# Antibody Fv variants against a Clostridium botulinum mobilization protein

Target mobilization protein (possibly a single domain): MCTNLTKTCVFRVSEKEKKDINKKAESNNLKPSEYLRKKVLEPNMNTINDLLDLRELYIKENIDITFLNKVIADLLNLQK

Starting Fv, numbered sequentially along its heavy (H:) and light (L:) chains: VH: EVKLVESGGDLVKPGGSLKLSCAASGFTFSSYNMSWVRQTPDKRLEWVATINADGDIKYYPDSVKGRFTISRDNAKNTLYLQIDSLKSEDTAIYFCARGQVGIEWDYWGQGTSVTVSS VL: DIVMTQSPATLSVTPGDRVSLSCRASQTILNDLHWYQQKSHESPRLLIKFASTLMSGIPSRFSGSGSGSDFTLSINSVEPEDVGVYYCQNSLYLPATFGGGTKLEIK

The two are predicted to dock like this:
């Protein structure tokens, strides 16, 4: 999808925070701006997928998923 | 054979109280989540309470929270629903239901009827 | 609360017909959708859990499909004993909610 990014968000961080952000972006093969935009706008997808994998194991083992579903549902609502 | 038998339904006035019971047999009651589900006169189904196997975690919809209390006695294989501050919209058939892994139910009792009328 | 919308409200069929009953959730509920059958003067009976898992003892002519917000219960060759009301139910979000039901009847 071709989306024109025409606006800038600016915020201040400590030197340590900047180094941490750069390191995390690099380990994800992303530019720092791409990494931050992803984390701010699309949080928790890896966590949701991990919880869904856990849920499938619980269903297979006949373990109660009521609380796990509540957590998954809450995380899904944060993405809306 | 899994069997669930509800009792305690009655005709009551608004503001009154009832305690419903469900006698369970044919399975290890203490290993299952249990629920109450009601069916109103217009045939709509409504979940009203769930209690986990150990009895220490309880869930309710906002429509009944504070008025309904689910409990269980695993030594007696019995599920309970205490219904306080009864309203006309609580008129329904109340089913005892055995949970699967979540809030879905593989066995249901025949129900006990609660009518709230002045 | 998740609104579960079932259609049609009534489905009149001839024995042997293949039928499909629709259930739509107001937002995604993953595959946490369960189907119940309620015959006249009886309690509901769980047919299908988690959208597509057929319960033990339910005839193989019943099947479920869909995920997210659109779900279908199919009966590939309706029999007279299938007359009743079919309910779908969400279990991902609390409160757990039911659709209004689809009445299946024989012409």
């Amino acid at each position: 999808m071709c989306t024109n990014l025409t606006k800038t968000c600016v915020f201040r961080v400590s030197e340590k925070e900047k180094k941490d952000i750069n390191k995390k972006a690099e380990s994800n093969n992303l530019k720092p701006s791409e990494y931050l935009r992803k984390k701010v706008l699309e949080p928790n997808m890896n966590t949701i997928n991990d919880l869904l994998d856990l849920r499938e194991l619980y269903i297979k083992e006949n373990i109660d998923i009521t609380f796990l579903n509540k957590v998954i549902a809450d995380l899904l609502n944060l993405q809306k | 054979e899994v069997k669930l038998v509800e009792s305690g339904g009655d005709l009551v006035k608004p503001g009154g109280s009832l305690k419903l019971s469900c006698a369970a047999s044919g399975f290890t009651f203490s290993s299952y989540n249990m629920s109450w589900v009601r069916q109103t006169p217009d045939k709509r189904l409504e979940w009203v309470a769930t209690i986990n196997a150990d009895g220490d975690i309880k869930y309710y919809p906002d429509s009944v929270k504070g008025r309904f209390t689910i409990s269980r006695d695993n030594a007696k294989n019995t599920l309970y629903l205490q219904i306080d501050s009864l309203k006309s919209e609580d008129t329904a058939i109340y089913f005892c239901a055995r949970g699967q892994v979540g809030i879905e139910w593989d066995y249901w009792g025949q129900g006990t009827s609660v009518t709230v009328s002045s | 609360d998740i609104v579960m919308t079932q259609s049609p409200a009534t489905l009149s069929v001839t024995p042997g017909d293949r039928v499909s009953l629709s259930c739509r959730a107001s937002q995604t509920i993953l595959n946490d959708l369960h189907w119940y059958q309620q015959k006249s003067h009886e309690s509901p009976r769980l047919l299908i859990k988690f959208a597509s898992t057929l319960m033990s003892g339910i005839p193989s002519r019943f099947s479920g499909s869909g995920s997210g917000s659109d779900f279908t219960l199919s009966i590939n060759s309706v029999e007279p004993e299938d007359v009743g009301v079919y309910y779908c139910q969400n279990s991902l979000y609390l409160p757990a909610t039911f659709g209004g039901g689809t009445k299946l009847e024989i012409k």

All structures and binding outcomes below were computed, and none was measured.

## L:L92->E and L:Y93->F

In the starting design, the first incumbent, CDR-L3 residues L:L92 and L:Y93 rested against target helix residues N69 and A73, respectively. Changing both greatly loosened the predicted grip. No reliable pose emerged, so contacts could not explain the loss, although burying a charged glutamate may have been costly.

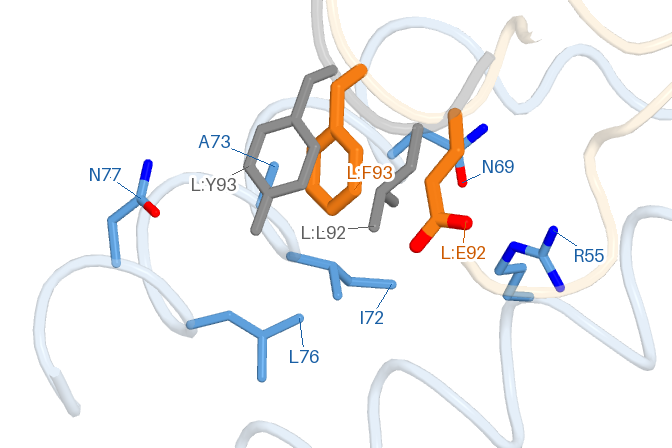
L:L92->E and L:Y93->F near target N69, I72 and A73, with old side chains gray, new ones orange and target residues blue. Only one of the repeated predictions is pictured each time, with dashes for its possible hydrogen bonds; a bond that most other predictions lack is treated as absent in the text.

## H:V101->D

H:V101 in CDR-H3 packed against target I59, N62 and I65 and made a backbone-to-backbone hydrogen bond with I65. With aspartate there, binding was expected to weaken. The candidate could not be placed with confidence; a carboxylate probably suited the isoleucines poorly.

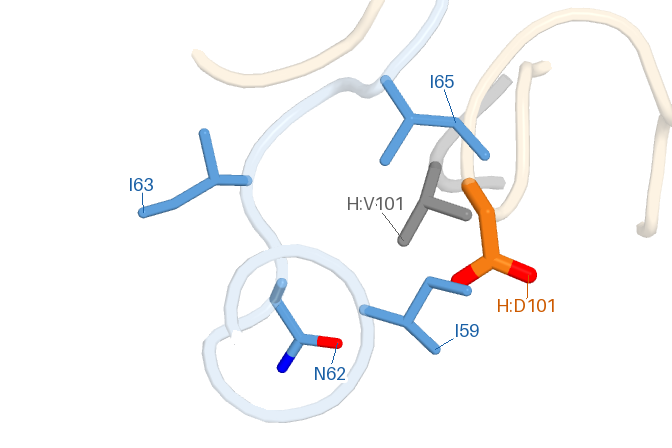
H:V101->D with target I59, N62, I63 and I65.

## H:N33->I, H:Q100->R and L:Y93->F

H:N33 in CDR-H1 hydrogen-bonded to target D64, H:Q100 in CDR-H3 had no stable partner, and L:Y93 lay against target A73. Predicted binding improved with the three changes, and this candidate became the incumbent.

H:I33 now packed against target D64, H:R100 against N62, and L:F93 against A73, L76 and N77. H:V101 also reached target I63, while H:I103 left T66. Broader packing plausibly helped, but no single change could be credited.

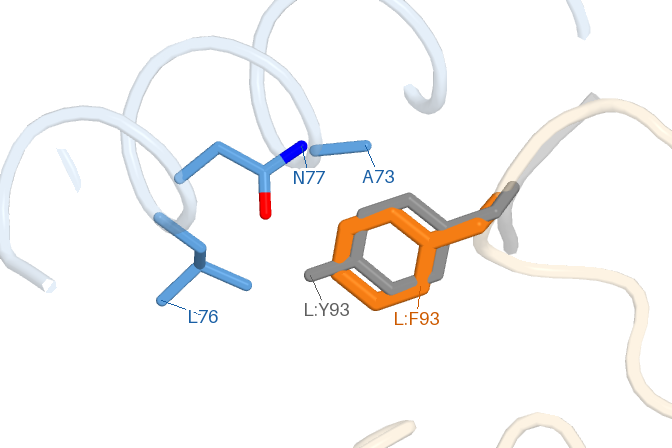
L:Y93->F with target A73, L76 and N77.

## H:V101->G and L:F93->Y

H:V101 sat among target I59, N62, I63 and I65, and L:F93 covered A73, L76 and N77. The modelled interaction suffered badly in this variant.

H:G101 kept only the backbone bond to target I65. L:Y93 retained A73 and hydrogen-bonded to N77 but lost L76, and the L:S91 backbone bonded to N69. The added bonds apparently could not replace the nonpolar packing lost at the two sites.

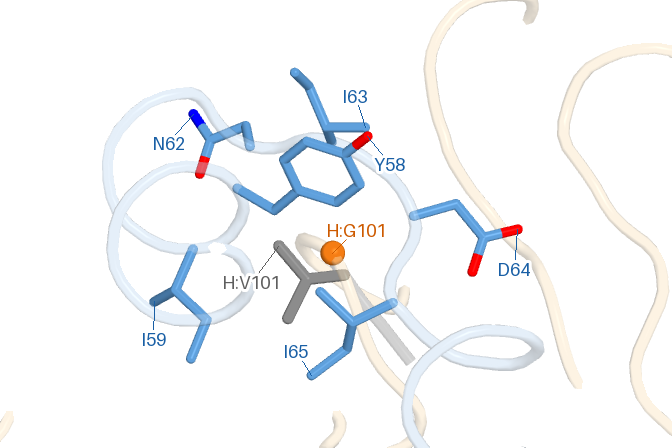
H:V101->G with target I59, N62, I63 and I65.

## H:G102->I

H:G102 in CDR-H3 only grazed target T66. The predicted outcome of isoleucine there was a loss of affinity. H:I102 packed against target I65, but L:F50 in CDR-L2 lost that same partner, suggesting that the new side chain displaced a useful contact.

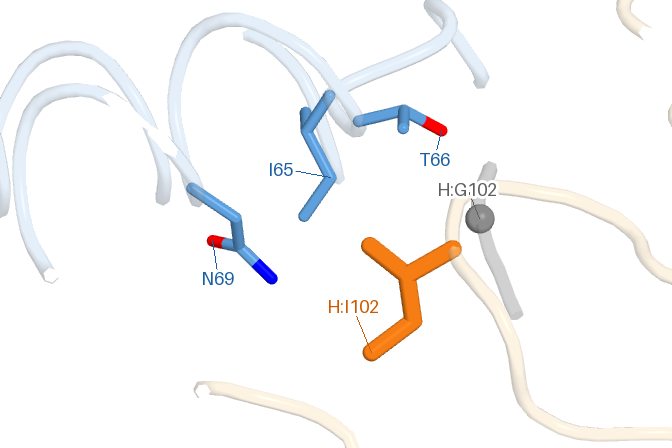
H:G102->I with target I65, T66 and N69.

## L:Q27->Y

L:Q27 in CDR-L1 hydrogen-bonded to target N77 and K80 and lay against K80. Tyrosine tightened the predicted grip, and this candidate became the incumbent.

L:Y27 packed against target L76 and K80 and hydrogen-bonded to the L76 backbone, while L:L30 gained L52. The ring probably covered the leucine and the lysine's aliphatic stem better while still offering a polar group.

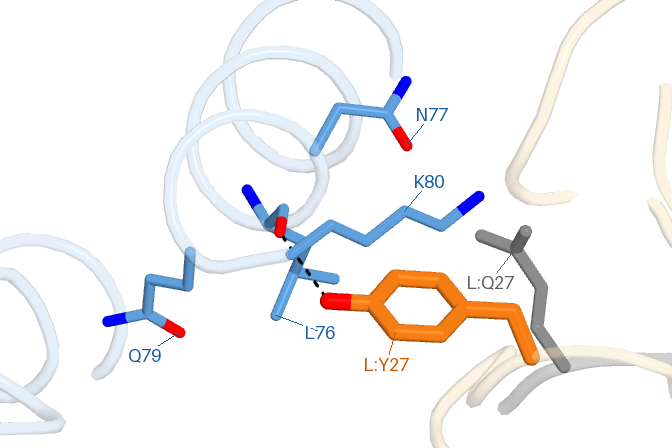
L:Q27->Y with target L76, N77, Q79 and K80.

## H:I33->F

H:I33 rested against target loop residue D64. With phenylalanine, binding was expected to weaken sharply. H:F33 still packed against D64, and H:R100 gained a hydrogen bond to target N62, so the contacts did not explain the drop. The ring may have been too bulky.

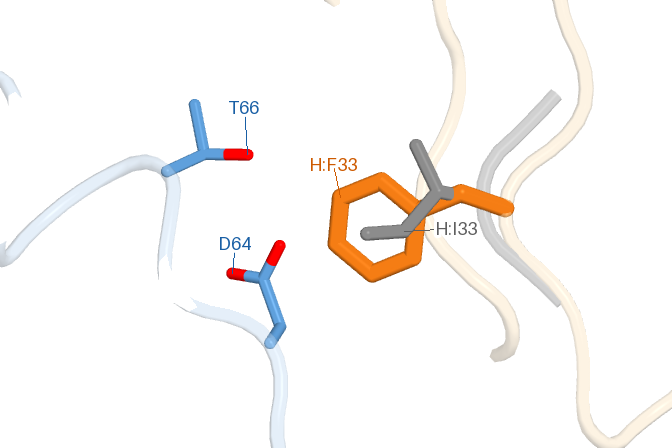
H:I33->F with target D64 and T66.

## H:Y59->Q and L:N31->F

H:Y59 in CDR-H2 packed against target T66, and L:N31 in CDR-L1 hydrogen-bonded to target R55. Predicted binding roughly held with both changes, and the incumbent stayed.

Each new side chain only brushed its site's former partner, and L:D32 lost its hydrogen bond to target N69. These contacts appeared dispensable, though the changes could have offset each other.

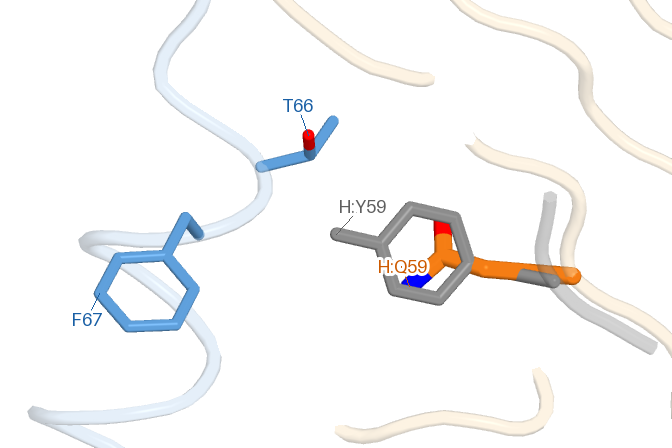
H:Y59->Q with target T66 and F67.

## L:L92->E and L:F93->S

L:L92 lay against target N69, and L:F93 against A73, L76 and N77. The modelled interaction suffered severely, leaving no dependable pose. Both candidates carrying L:E92 had now ended this way, which suggested the charge was unwelcome, although neither isolated it and serine also removed a ring.

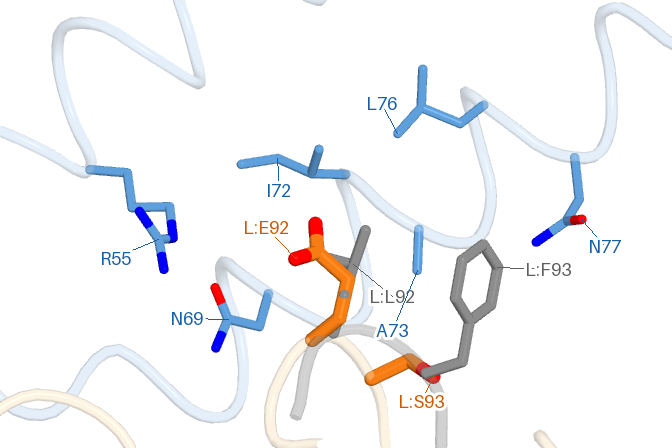
L:L92->E and L:F93->S with target N69, I72, A73, L76 and N77.

## H:I103->L and L:L30->I

H:I103 in CDR-H3 had no persistent target contact, while L:L30 in CDR-L1 packed against target L52 and L76. The predicted outcome was a gain of affinity, and both changes entered the incumbent.

H:L103 only skimmed target T66, and L:I30 kept both leucines. Nearby, L:T28 gained target L76, L:L92 gained I72, and the L:S91 backbone bonded to N69. The reshaped side chains may have seated the light chain more closely, though their contributions were not separated.

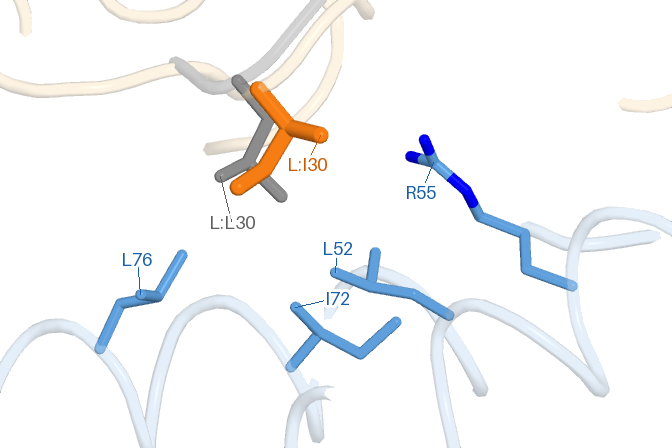
L:L30->I with target L52, R55, I72 and L76.

## H:R100->P, L:Y27->Q and L:I30->L

H:R100 packed against target N62, L:Y27 engaged L76 and K80, and L:I30 bridged L52 and L76. Changing all three loosened the predicted grip considerably.

H:P100 scarcely reached target N62. L:Q27 restored bonds to N77 and K80 but lost L76, as did L:T28, while L:L30 kept both leucines. Undoing the earlier tyrosine change likely contributed, and proline may also have constrained CDR-H3.

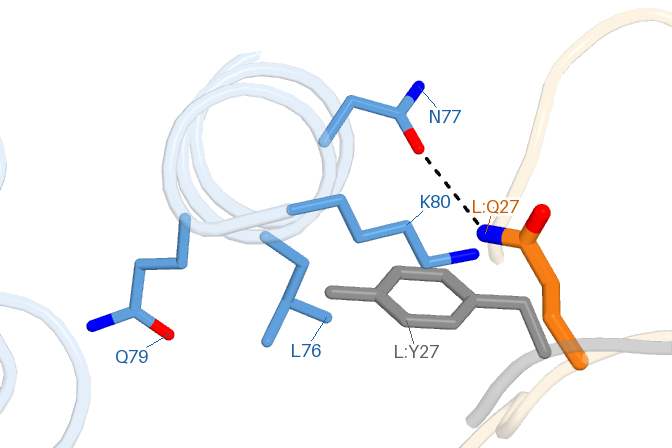
L:Y27->Q with target L76, N77, Q79 and K80.

## L:L33->V and L:S91->G

L:L33 in CDR-L1 had no regular target contact, and L:S91 in CDR-L3 bonded to target N69 through its backbone. With both changes, binding was expected to stay about the same, and neither was kept.

L:V33 remained out of contact, and L:G91 preserved the bond, which needed no side chain. L:D32 gained packing with target R55 while L:L92 lost I72, perhaps an even exchange.

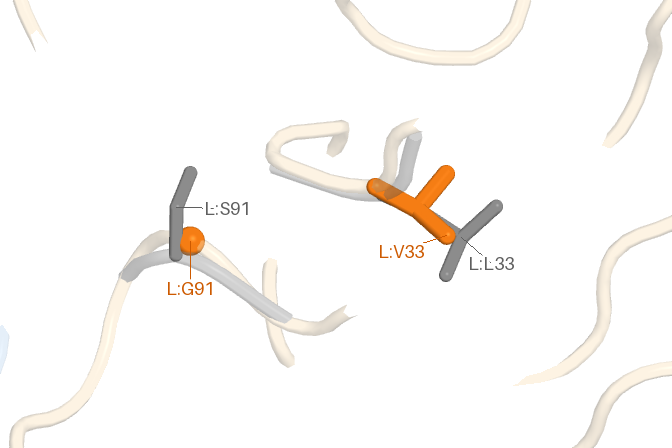
L:S91->G and L:L33->V, with no target residue near enough to draw.

## H:I33->A

H:I33 packed against target D64. Predicted binding worsened markedly with alanine, which hardly reached that residue. Taken with the phenylalanine result, this suggested that the site preferred intermediate bulk.

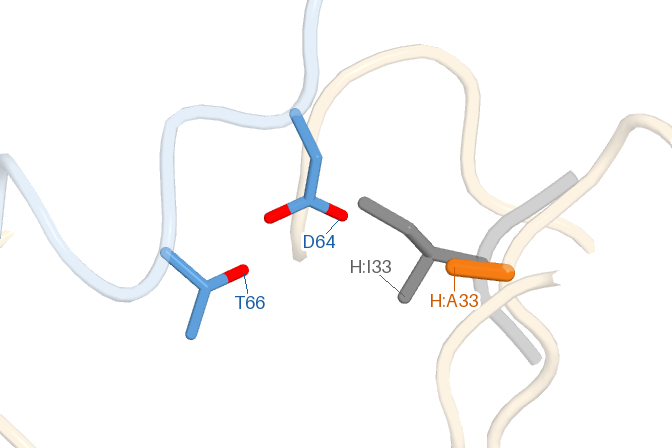
H:I33->A with target D64 and T66.

## L:D32->S

L:D32 in CDR-L1 formed a salt bridge with target R55 and a hydrogen bond with N69. The modelled interaction was essentially unaffected by serine, and the incumbent stayed. L:S32 hydrogen-bonded to R55 alone, implying that a neutral polar partner sufficed.

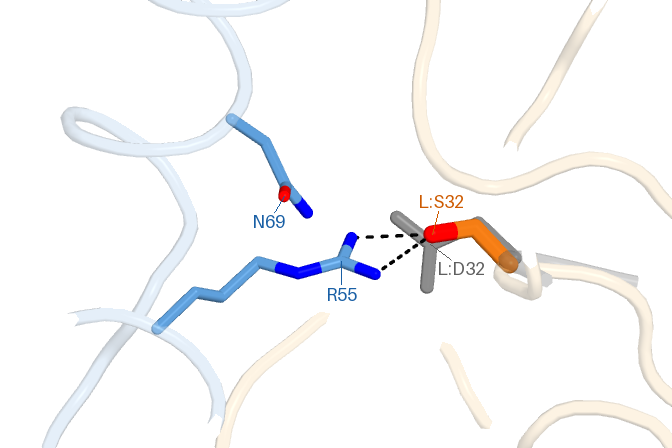
L:D32->S with target R55 and N69.

## H:N52->Y, H:R100->Q and L:Y27->F

H:N52 in CDR-H2 lightly touched target D64, H:R100 packed against N62, and L:Y27 lay against L76 and K80, bonding to the L76 backbone. The predicted outcome was a large loss of affinity.

H:Y52 packed against target D64 and T66 and hydrogen-bonded to D64 and the F67 backbone, while L:N31 bonded to E56. However, H:Q100 largely lost target N62, and L:F27 kept its packing without the hydrogen bond. L:T28 and L:I30 lost target L76, and L:L92 lost I72. The light chain's losses may have outweighed the gains, but no change was isolated.

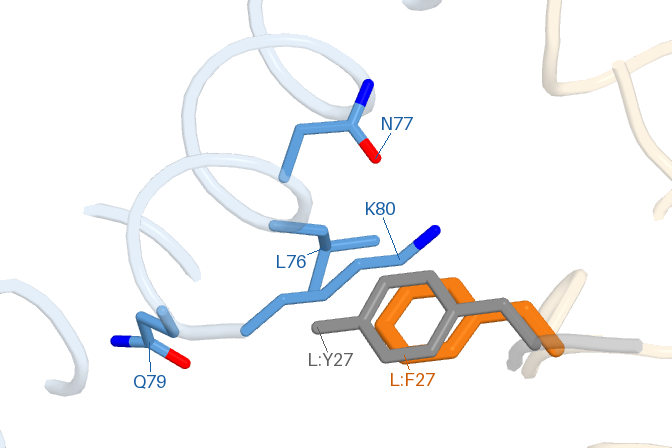
L:Y27->F with target L76, N77, Q79 and K80.

## Final design

The best design carried H:N33->I, H:Q100->R, H:I103->L, L:Q27->Y, L:L30->I and L:Y93->F. It was predicted to bind far better than the start, with moderate confidence in the modelled interface.

Final sequence: VH: EVKLVESGGDLVKPGGSLKLSCAASGFTFSSYIMSWVRQTPDKRLEWVATINADGDIKYYPDSVKGRFTISRDNAKNTLYLQIDSLKSEDTAIYFCARGRVGLEWDYWGQGTSVTVSS VL: DIVMTQSPATLSVTPGDRVSLSCRASYTIINDLHWYQQKSHESPRLLIKFASTLMSGIPSRFSGSGSGSDFTLSINSVEPEDVGVYYCQNSLFLPATFGGGTKLEIK

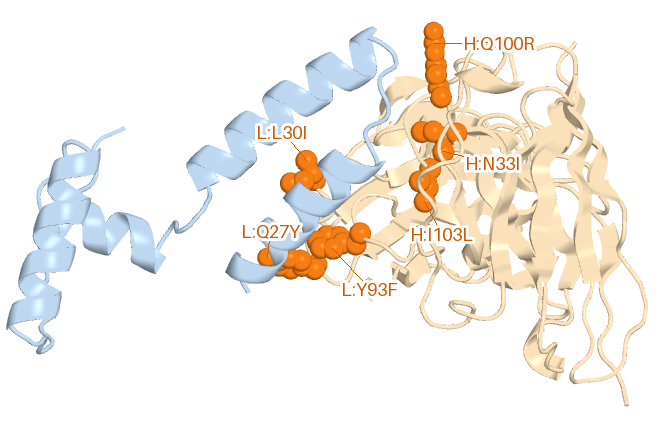
The final complex, with the target pale blue, the binder pale orange and side chains differing from the start as orange spheres.

## What the predictions favor against this target

The predictions favored close packing on two target regions. Around target I59 and the N62–I65 loop, they favored nonpolar H:V101 with its backbone bond, medium-sized H:I33 against D64, and glycine at H:102, leaving L:F50 access to I65. H:R100 against target N62 was also part of the best design, though never tested alone.

On the helical surface around target L76, the clearest preference was for L:Y27, which offered both a ring and a hydroxyl. Aliphatic L:I30 and L:L92 and aromatic L:F93 completed the coverage of target L52, I72 and A73, with support only from combined changes. The salt bridge to target R55 and the H:Y59 contact with T66 appeared more negotiable.

The predictions argued against acidic residues at H:101 and probably L:92, very small or bulky residues at H:33, added bulk at H:102, and giving up nonpolar packing for extra hydrogen bonds.